Designing a minibinder against a DinB-like domain-containing protein

The target is a DinB-like domain-containing protein from Bacteria candidate phyla.

Target sequence: MTPPLPALELGARLDRILANAERLVASLPSRALDYKPPERDRTVRDLAFHLFRVGLAYVDGMDMGALPEAWLREPAPPDLVDGPAIARYGALVRGRVSGWFEGAAPREYARVIGGYYGPRSGQALLEWTTWHAAHHLRQLHAMTVDLGLTPPAPLPASDFEGLPMPATLW

Starting binder, the first baseline: MFSEFERAIVARLGFPNERSFERFVARVREARADPDHPPFRPISDEALEELWRASRAYRRERRRALRRAA

The predicted pose of the binder on its target:
Amino acid sequence: MTPPLPALELGARLDRILANAERLVASLPSRALDYKPPERDRTVRDLAFHLFRVGLAYVDGMDMGALPEAWLREPAPPDLVDGPAIARYGALVRGRVSGWFEGAAPREYARVIGGYYGPRSGQALLEWTTWHAAHHLRQLHAMTVDLGLTPPAPLPASDFEGLPMPATLW
Amino acid sequence: MFSEFERAIVARLGFPNERSFERFVARVREARADPDHPPFRPISDEALEELWRASRAYRRERRRALRRAA
């Protein structure tokens, strides 16, 4: 049994996961963005955008007091035309996210936020956000390898420990 | 500073208040020295004010949409 991770640790892990994803996505050639794994009808483009959007959704949801499911279903905007453009979106999202953590009072993590999944504390929602981003990062890694490409950095395995991620990749 | 592309993204980040926007700006300014990030060029106070206004307008629209969905 693993005790719940502290919110500050989760936030630090989330930042490292987003940074790793940013570096991976920036390295992708344009042809990779249209790849779909056999298990899902979702492109590398949409998954990469979704990973960063999940991070943004956490801070936006904490700020607005609710996290609607529609935010998690947004398609990649068409102006994210290549890997570097999506990575640039990710870099700006990281700035937004890290700025939020810098300013967050400890009581923010005890505050209850509503959503389609029922009420959750800020800490619980952060845990969900962090494992969701980690899971998508390992999916992006797998898709990169499927394409015969080499990710620029290994998965940050220590940041995955103790996260309640799905047992299967897909 | 921020390219037209980047300004469009920043306007959609949904800052709840000016302090959160200022923290964001500080973070992206720090990143310009990072070898793994292309630098964000300096931005004038006028361009920052315009960008903050655009972001606030976007957040109001999103909040209105959220209330309509409830």

Every structure and binding outcome described here comes from computation, not from experiment.

1. What do S20Q and R41P do to the starting binder? They are predicted to be neutral and are not kept. Ser20 has no stable partner, whereas the longer Gln20 hydrogen-bonds to target Arg96 and rests against target Trp100. Position 41 stays off the interface. New contacts do not always bring a predicted gain.

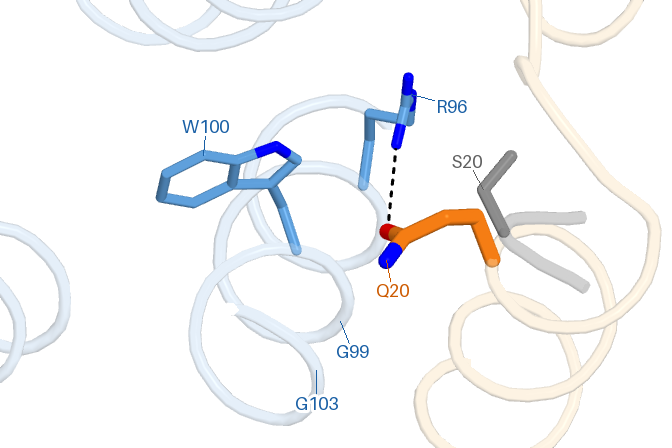
S20Q near target Arg96 and Trp100, with the old side chain gray, the new one orange and target residues blue. In every panel, a dashed line is a polar contact in that particular model; the text goes by what most predictions agree on, which may be fewer bonds.

2. What if S20Q comes with E22Q, P39Q and R63L? Predicted affinity increases, and this mutant becomes the baseline. Gln20 now hydrogen-bonds to both Asp63 and Arg96 of the target. The other new side chains make no lasting contact, and position 39 loses its backbone hydrogen bond to target Arg88. The glutamine's two bonds may contribute, but no edit is isolated.

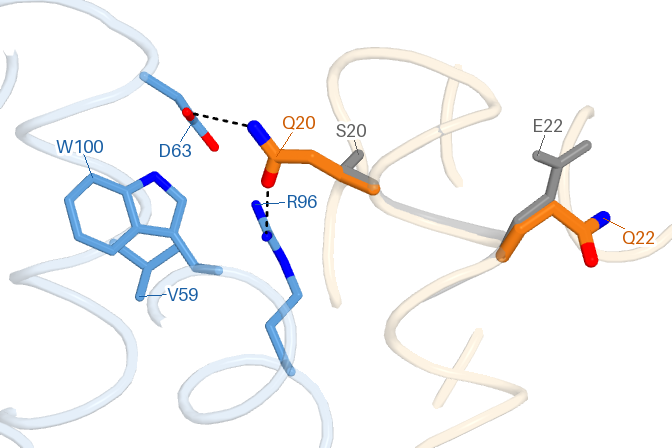
S20Q and E22Q, shown with target Asp63, Arg96 and Trp100.

3. How does a mutant with E6D, R12E, W52F and R59F fare? Predicted affinity decreases sharply, so the baseline stays. The mutant cannot be placed reliably, leaving only the old contacts as clues. Glu6 and Arg12 form salt bridges with target Arg88 and Asp79, respectively, and Arg59 hydrogen-bonds to the backbone of target Asp63. Disturbing any of these could matter.

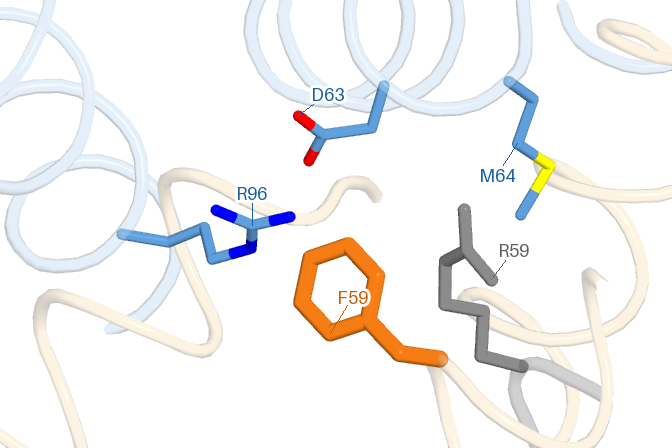
R59F laid onto the baseline's pose, near target Asp63, Met64 and Arg96.

4. Do E6D, R12E and R59F behave differently alongside A54E? No, this set is also predicted to be strongly deleterious and is dropped. Again no dependable complex emerges. Neither Trp52 nor Ala54 has a steady partner on the target, so suspicion falls on the three shared edits.

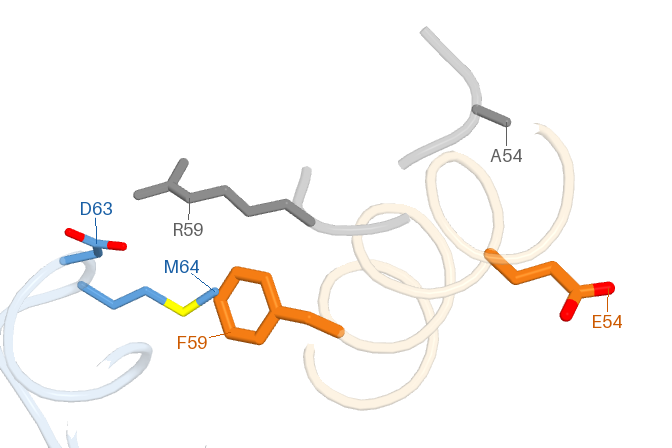
R59F and A54E laid onto the baseline's pose, with target Asp63 and Met64.

5. What about pairing R59F with A31I? The pair is expected to help, and both edits are carried forward. Phe59 trades arginine's hydrogen bond for packing against target Asp63 and Met64, while Ile31 just grazes target Arg94 and Gly95. An aromatic ring suits a methionine neighbour, though either edit could be responsible. R59F now looks an unlikely sole cause of the previous losses.

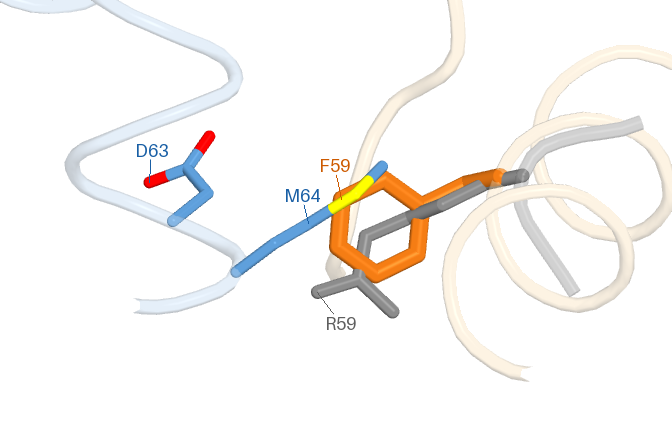
R59F beside target Asp63 and Met64.

6. What follows from E6D, I9V, R12E and L66V? Predicted affinity decreases greatly, and the baseline stands. The mutant's placement is uncertain. Valines would shorten the reach of Ile9 toward target Tyr89 and Leu92, and of Leu66 toward target Met64, Ala66 and Pro68. R12E again puts a negative charge where target Asp79 had a positive partner.

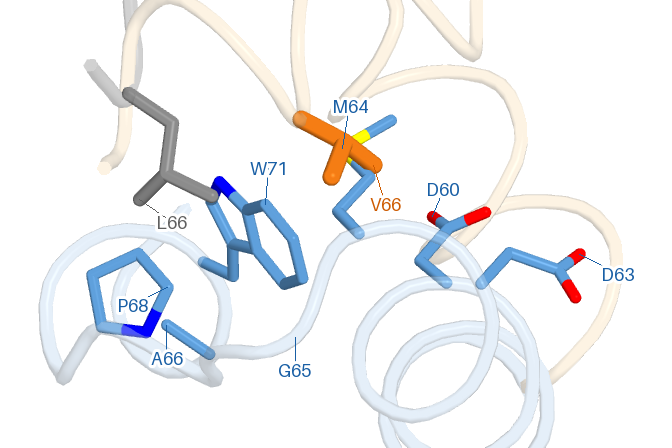
L66V superimposed on the baseline's pose, near target Met64, Ala66 and Pro68.

7. Do R7L, A8K, I9V and I31M make a difference? Their effect is predicted to be neutral, and none is adopted. Val9 keeps isoleucine's contacts with target Tyr89 and Leu92, suggesting that a smaller hydrophobic residue suffices. Met31 settles against target Ala91, while positions 7 and 8 remain unengaged.

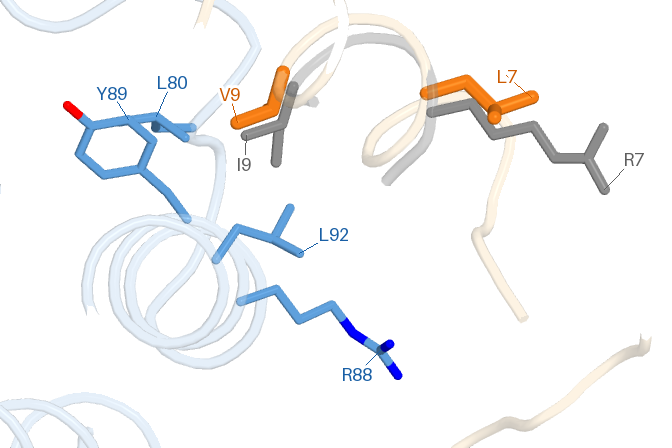
I9V and R7L, shown with target Tyr89 and Leu92.

8. What is the effect of E6D, F15M, P16K and R27V? Predicted affinity holds about level, so the baseline is unchanged. Asp6 forms a salt bridge with target Arg88, and Met15 and Lys16 preserve contacts with target Arg96 and Asp63. Val27 loses a hydrogen bond to target Ser98 but removes a positive charge near target Arg94, perhaps an even trade. Since E6D is tolerated here, R12E becomes the likelier cause of the earlier losses.

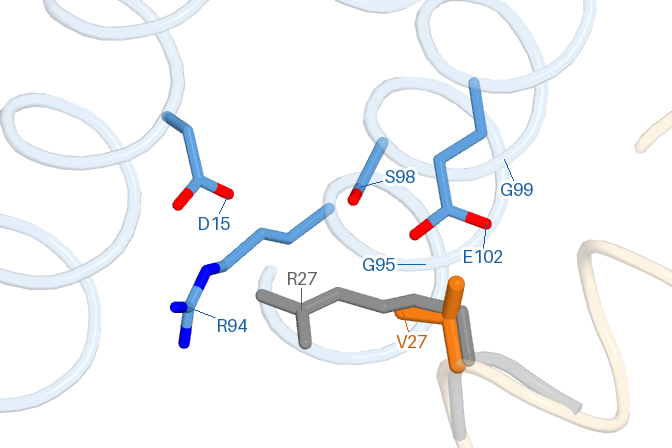
R27V near target Arg94, Gly95 and Ser98.

9. How does the binder respond to Q20W, R23G, F24N and F59Y? These edits are expected to hurt badly and are discarded. No trustworthy complex is available to explain why. In the baseline, Phe24 covers target Leu92, Gly95 and Arg96, a job that small, polar asparagine would probably do poorly. Losing Gln20's hydrogen bond or loosening the second helix with glycine could also contribute.

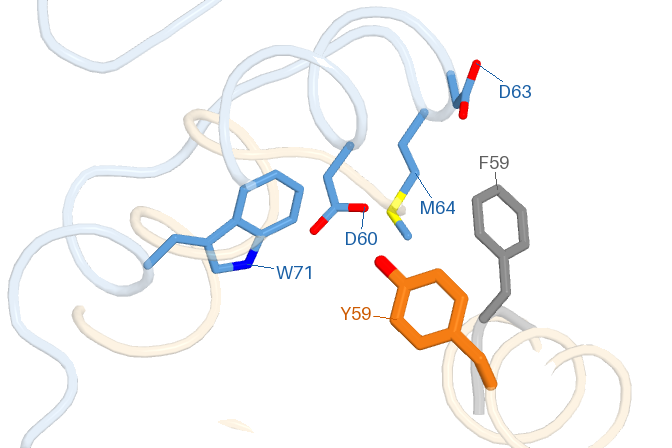
F59Y laid onto the baseline's pose, near target Asp63, Met64 and Trp71.

10. What happens with F2W and V28I? Predicted affinity is essentially unchanged, and the pair is set aside. Trp2 loses phenylalanine's contact with target Leu92, while Ile28 presses on that leucine, which valine only brushes. The changes may cancel.

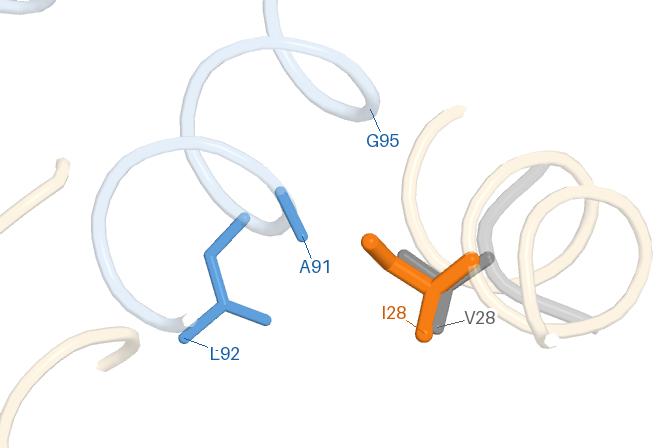
V28I beside target Ala91, Leu92 and Gly95.

11. What do I9R and L13F do in the first helix? They are predicted to be highly deleterious and are not retained. Ile9 and Leu13 normally cover a hydrophobic patch formed by target Leu56, Tyr89 and Leu92. Arginine might bury a charge there and phenylalanine might crowd it, but the mutant's position is too uncertain to tell.

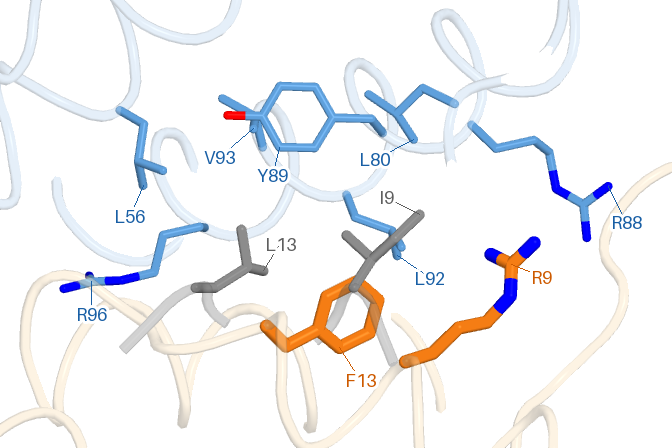
L13F and I9R overlaid on the baseline's pose, with target Leu56, Tyr89 and Leu92.

12. Where do E6D, V28Y, F59L and L63F lead? Predicted affinity decreases steeply, and the baseline remains. Asp6 pairs with target Arg88, and Tyr28 meets target Ala91 and Leu92. However, binder positions 59 and 63, both touching target Met64 in the baseline, lose that contact, and binder positions 2, 6 and 10 come off target Leu92. The lost packing plausibly outweighs the gains.

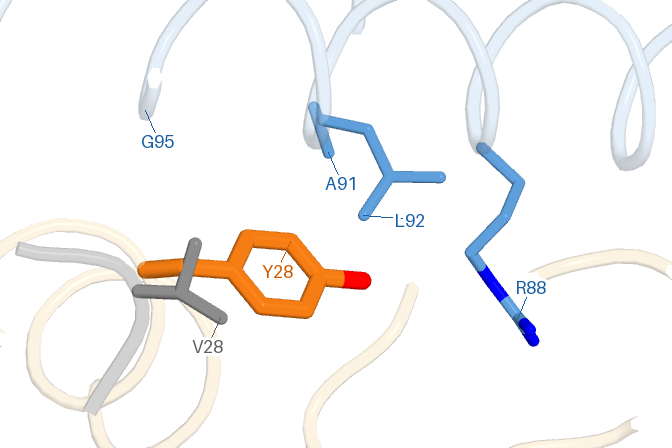
V28Y near target Arg88, Ala91 and Leu92.

13. How do E6D and A26R compare with the baseline? The mutant is predicted to be neutral and is not pursued. Asp6 gains a salt bridge with target Arg88, and Arg26 forms one with target Glu102, which alanine does not reach. Exposed charge pairs compete with water, which may explain the lack of benefit.

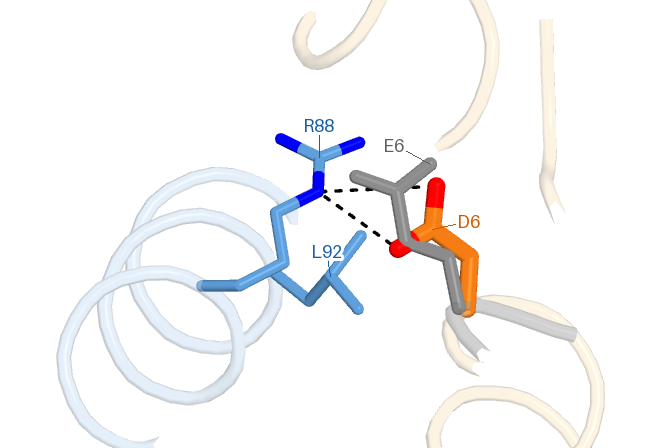
E6D beside target Arg88 and Leu92.

14. What results from F5M, V10E, V28T and R62E? They are expected to hurt severely and are rejected. With no reliable placement, the reasons must be inferred. Glu10 would put a charge where valine touches target Leu92, and Glu62 could repel target Asp60, arginine's salt-bridge partner. F5M also removes a ring lying against target Leu80, Ala85 and Arg88.

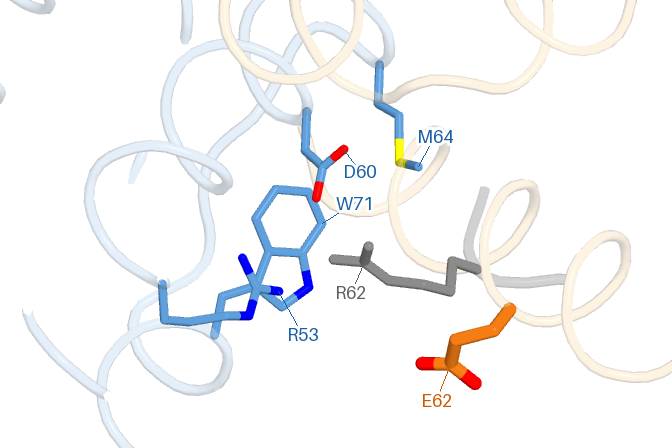
R62E laid onto the baseline's pose, with target Arg53, Asp60, Met64 and Trp71.

15. What about L13N with L66I? Predicted affinity decreases by a wide margin, so neither is kept. The mutant has no convincing bound arrangement. Polar Asn13 seems a poor substitute for leucine against target Leu56 and Leu92, although isoleucine's different branching could also upset the fit near target Met64 and Pro68.

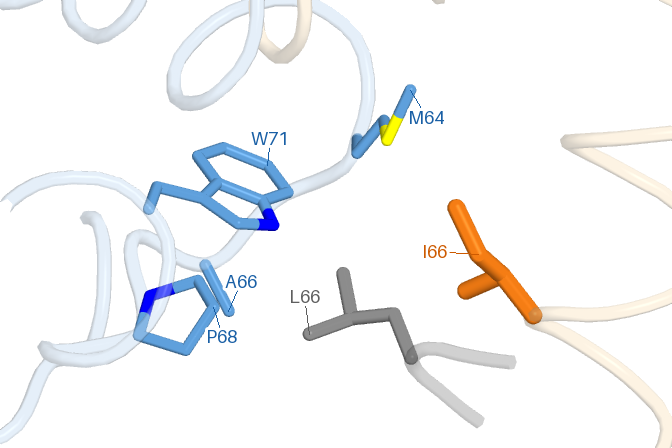
L66I superimposed on the baseline's pose, near target Met64, Ala66 and Pro68.

16. How does A26R fare with A11V, H37G and Y58V? The combination is predicted to be beneficial and becomes the baseline. Arg26 again pairs with target Glu102, while the other edited positions have no persistent contact before or after. The same bridge brings no net gain in mutant 13, so the contacts do not fully explain this result.

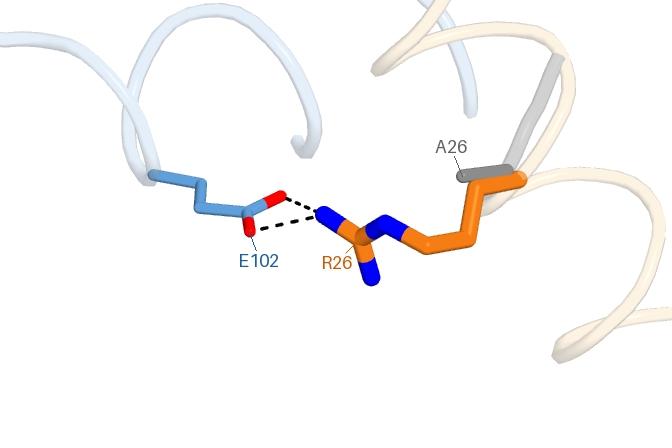
A26R beside target Glu102.

17. What does F2W do together with R32S? Predicted affinity increases, and both edits are kept. Phe2's contact with target Leu92 disappears, as does Arg32's faint one. Elsewhere, binder Glu6 gains packing against target Arg88, binder Gln39 makes a backbone hydrogen bond to that arginine, and binder Pro38 meets target Glu22. The benefit may therefore be indirect.

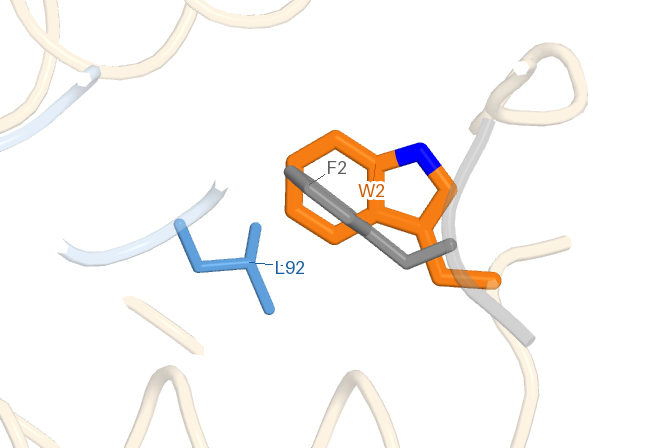
F2W, shown with target Leu92.

Mutant 17 is the best design overall, with a confidently modelled interface and far higher predicted affinity than the start. It carries F2W, A11V, S20Q, E22Q, A26R, A31I, R32S, H37G, P39Q, Y58V, R59F and R63L.

Final sequence: MWSEFERAIVVRLGFPNERQFQRFVRRVREISADPDGPQFRPISDEALEELWRASRAVFRERLRALRRAA

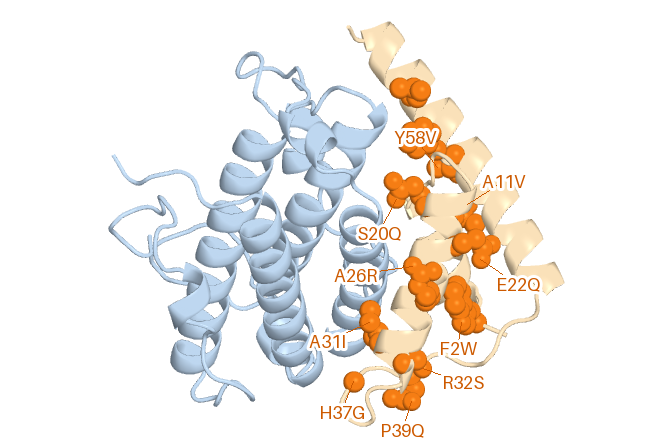
The whole final complex, with the target pale blue, the binder pale orange and side chains that differ from the start as orange spheres.

The predictions favor hydrophobic cover over two parts of this target. Around target Leu92, the binder supplies Ile9, Val10, Leu13, Phe24, Val28 and Phe40, with Phe5 nearby on target Leu80 and Ala85. Around target Met64, it supplies Phe59, Leu63 and Leu66, joined by Arg62.

The favored polar contacts join an acidic binder residue 6 to target Arg88, binder Arg12 to target Asp79, binder Gln20 to target Arg96 and binder Arg26 to target Glu102. Valine at binder position 9 and aspartate at 6 appear tolerable.

Because the edits come in groups, the warnings are inferences. The predictions argue against reversing the binder's positive charge at 12 or 62, placing charged or polar side chains at 9, 10, 13 or 24, and giving up packing on target Met64 and Leu92 together.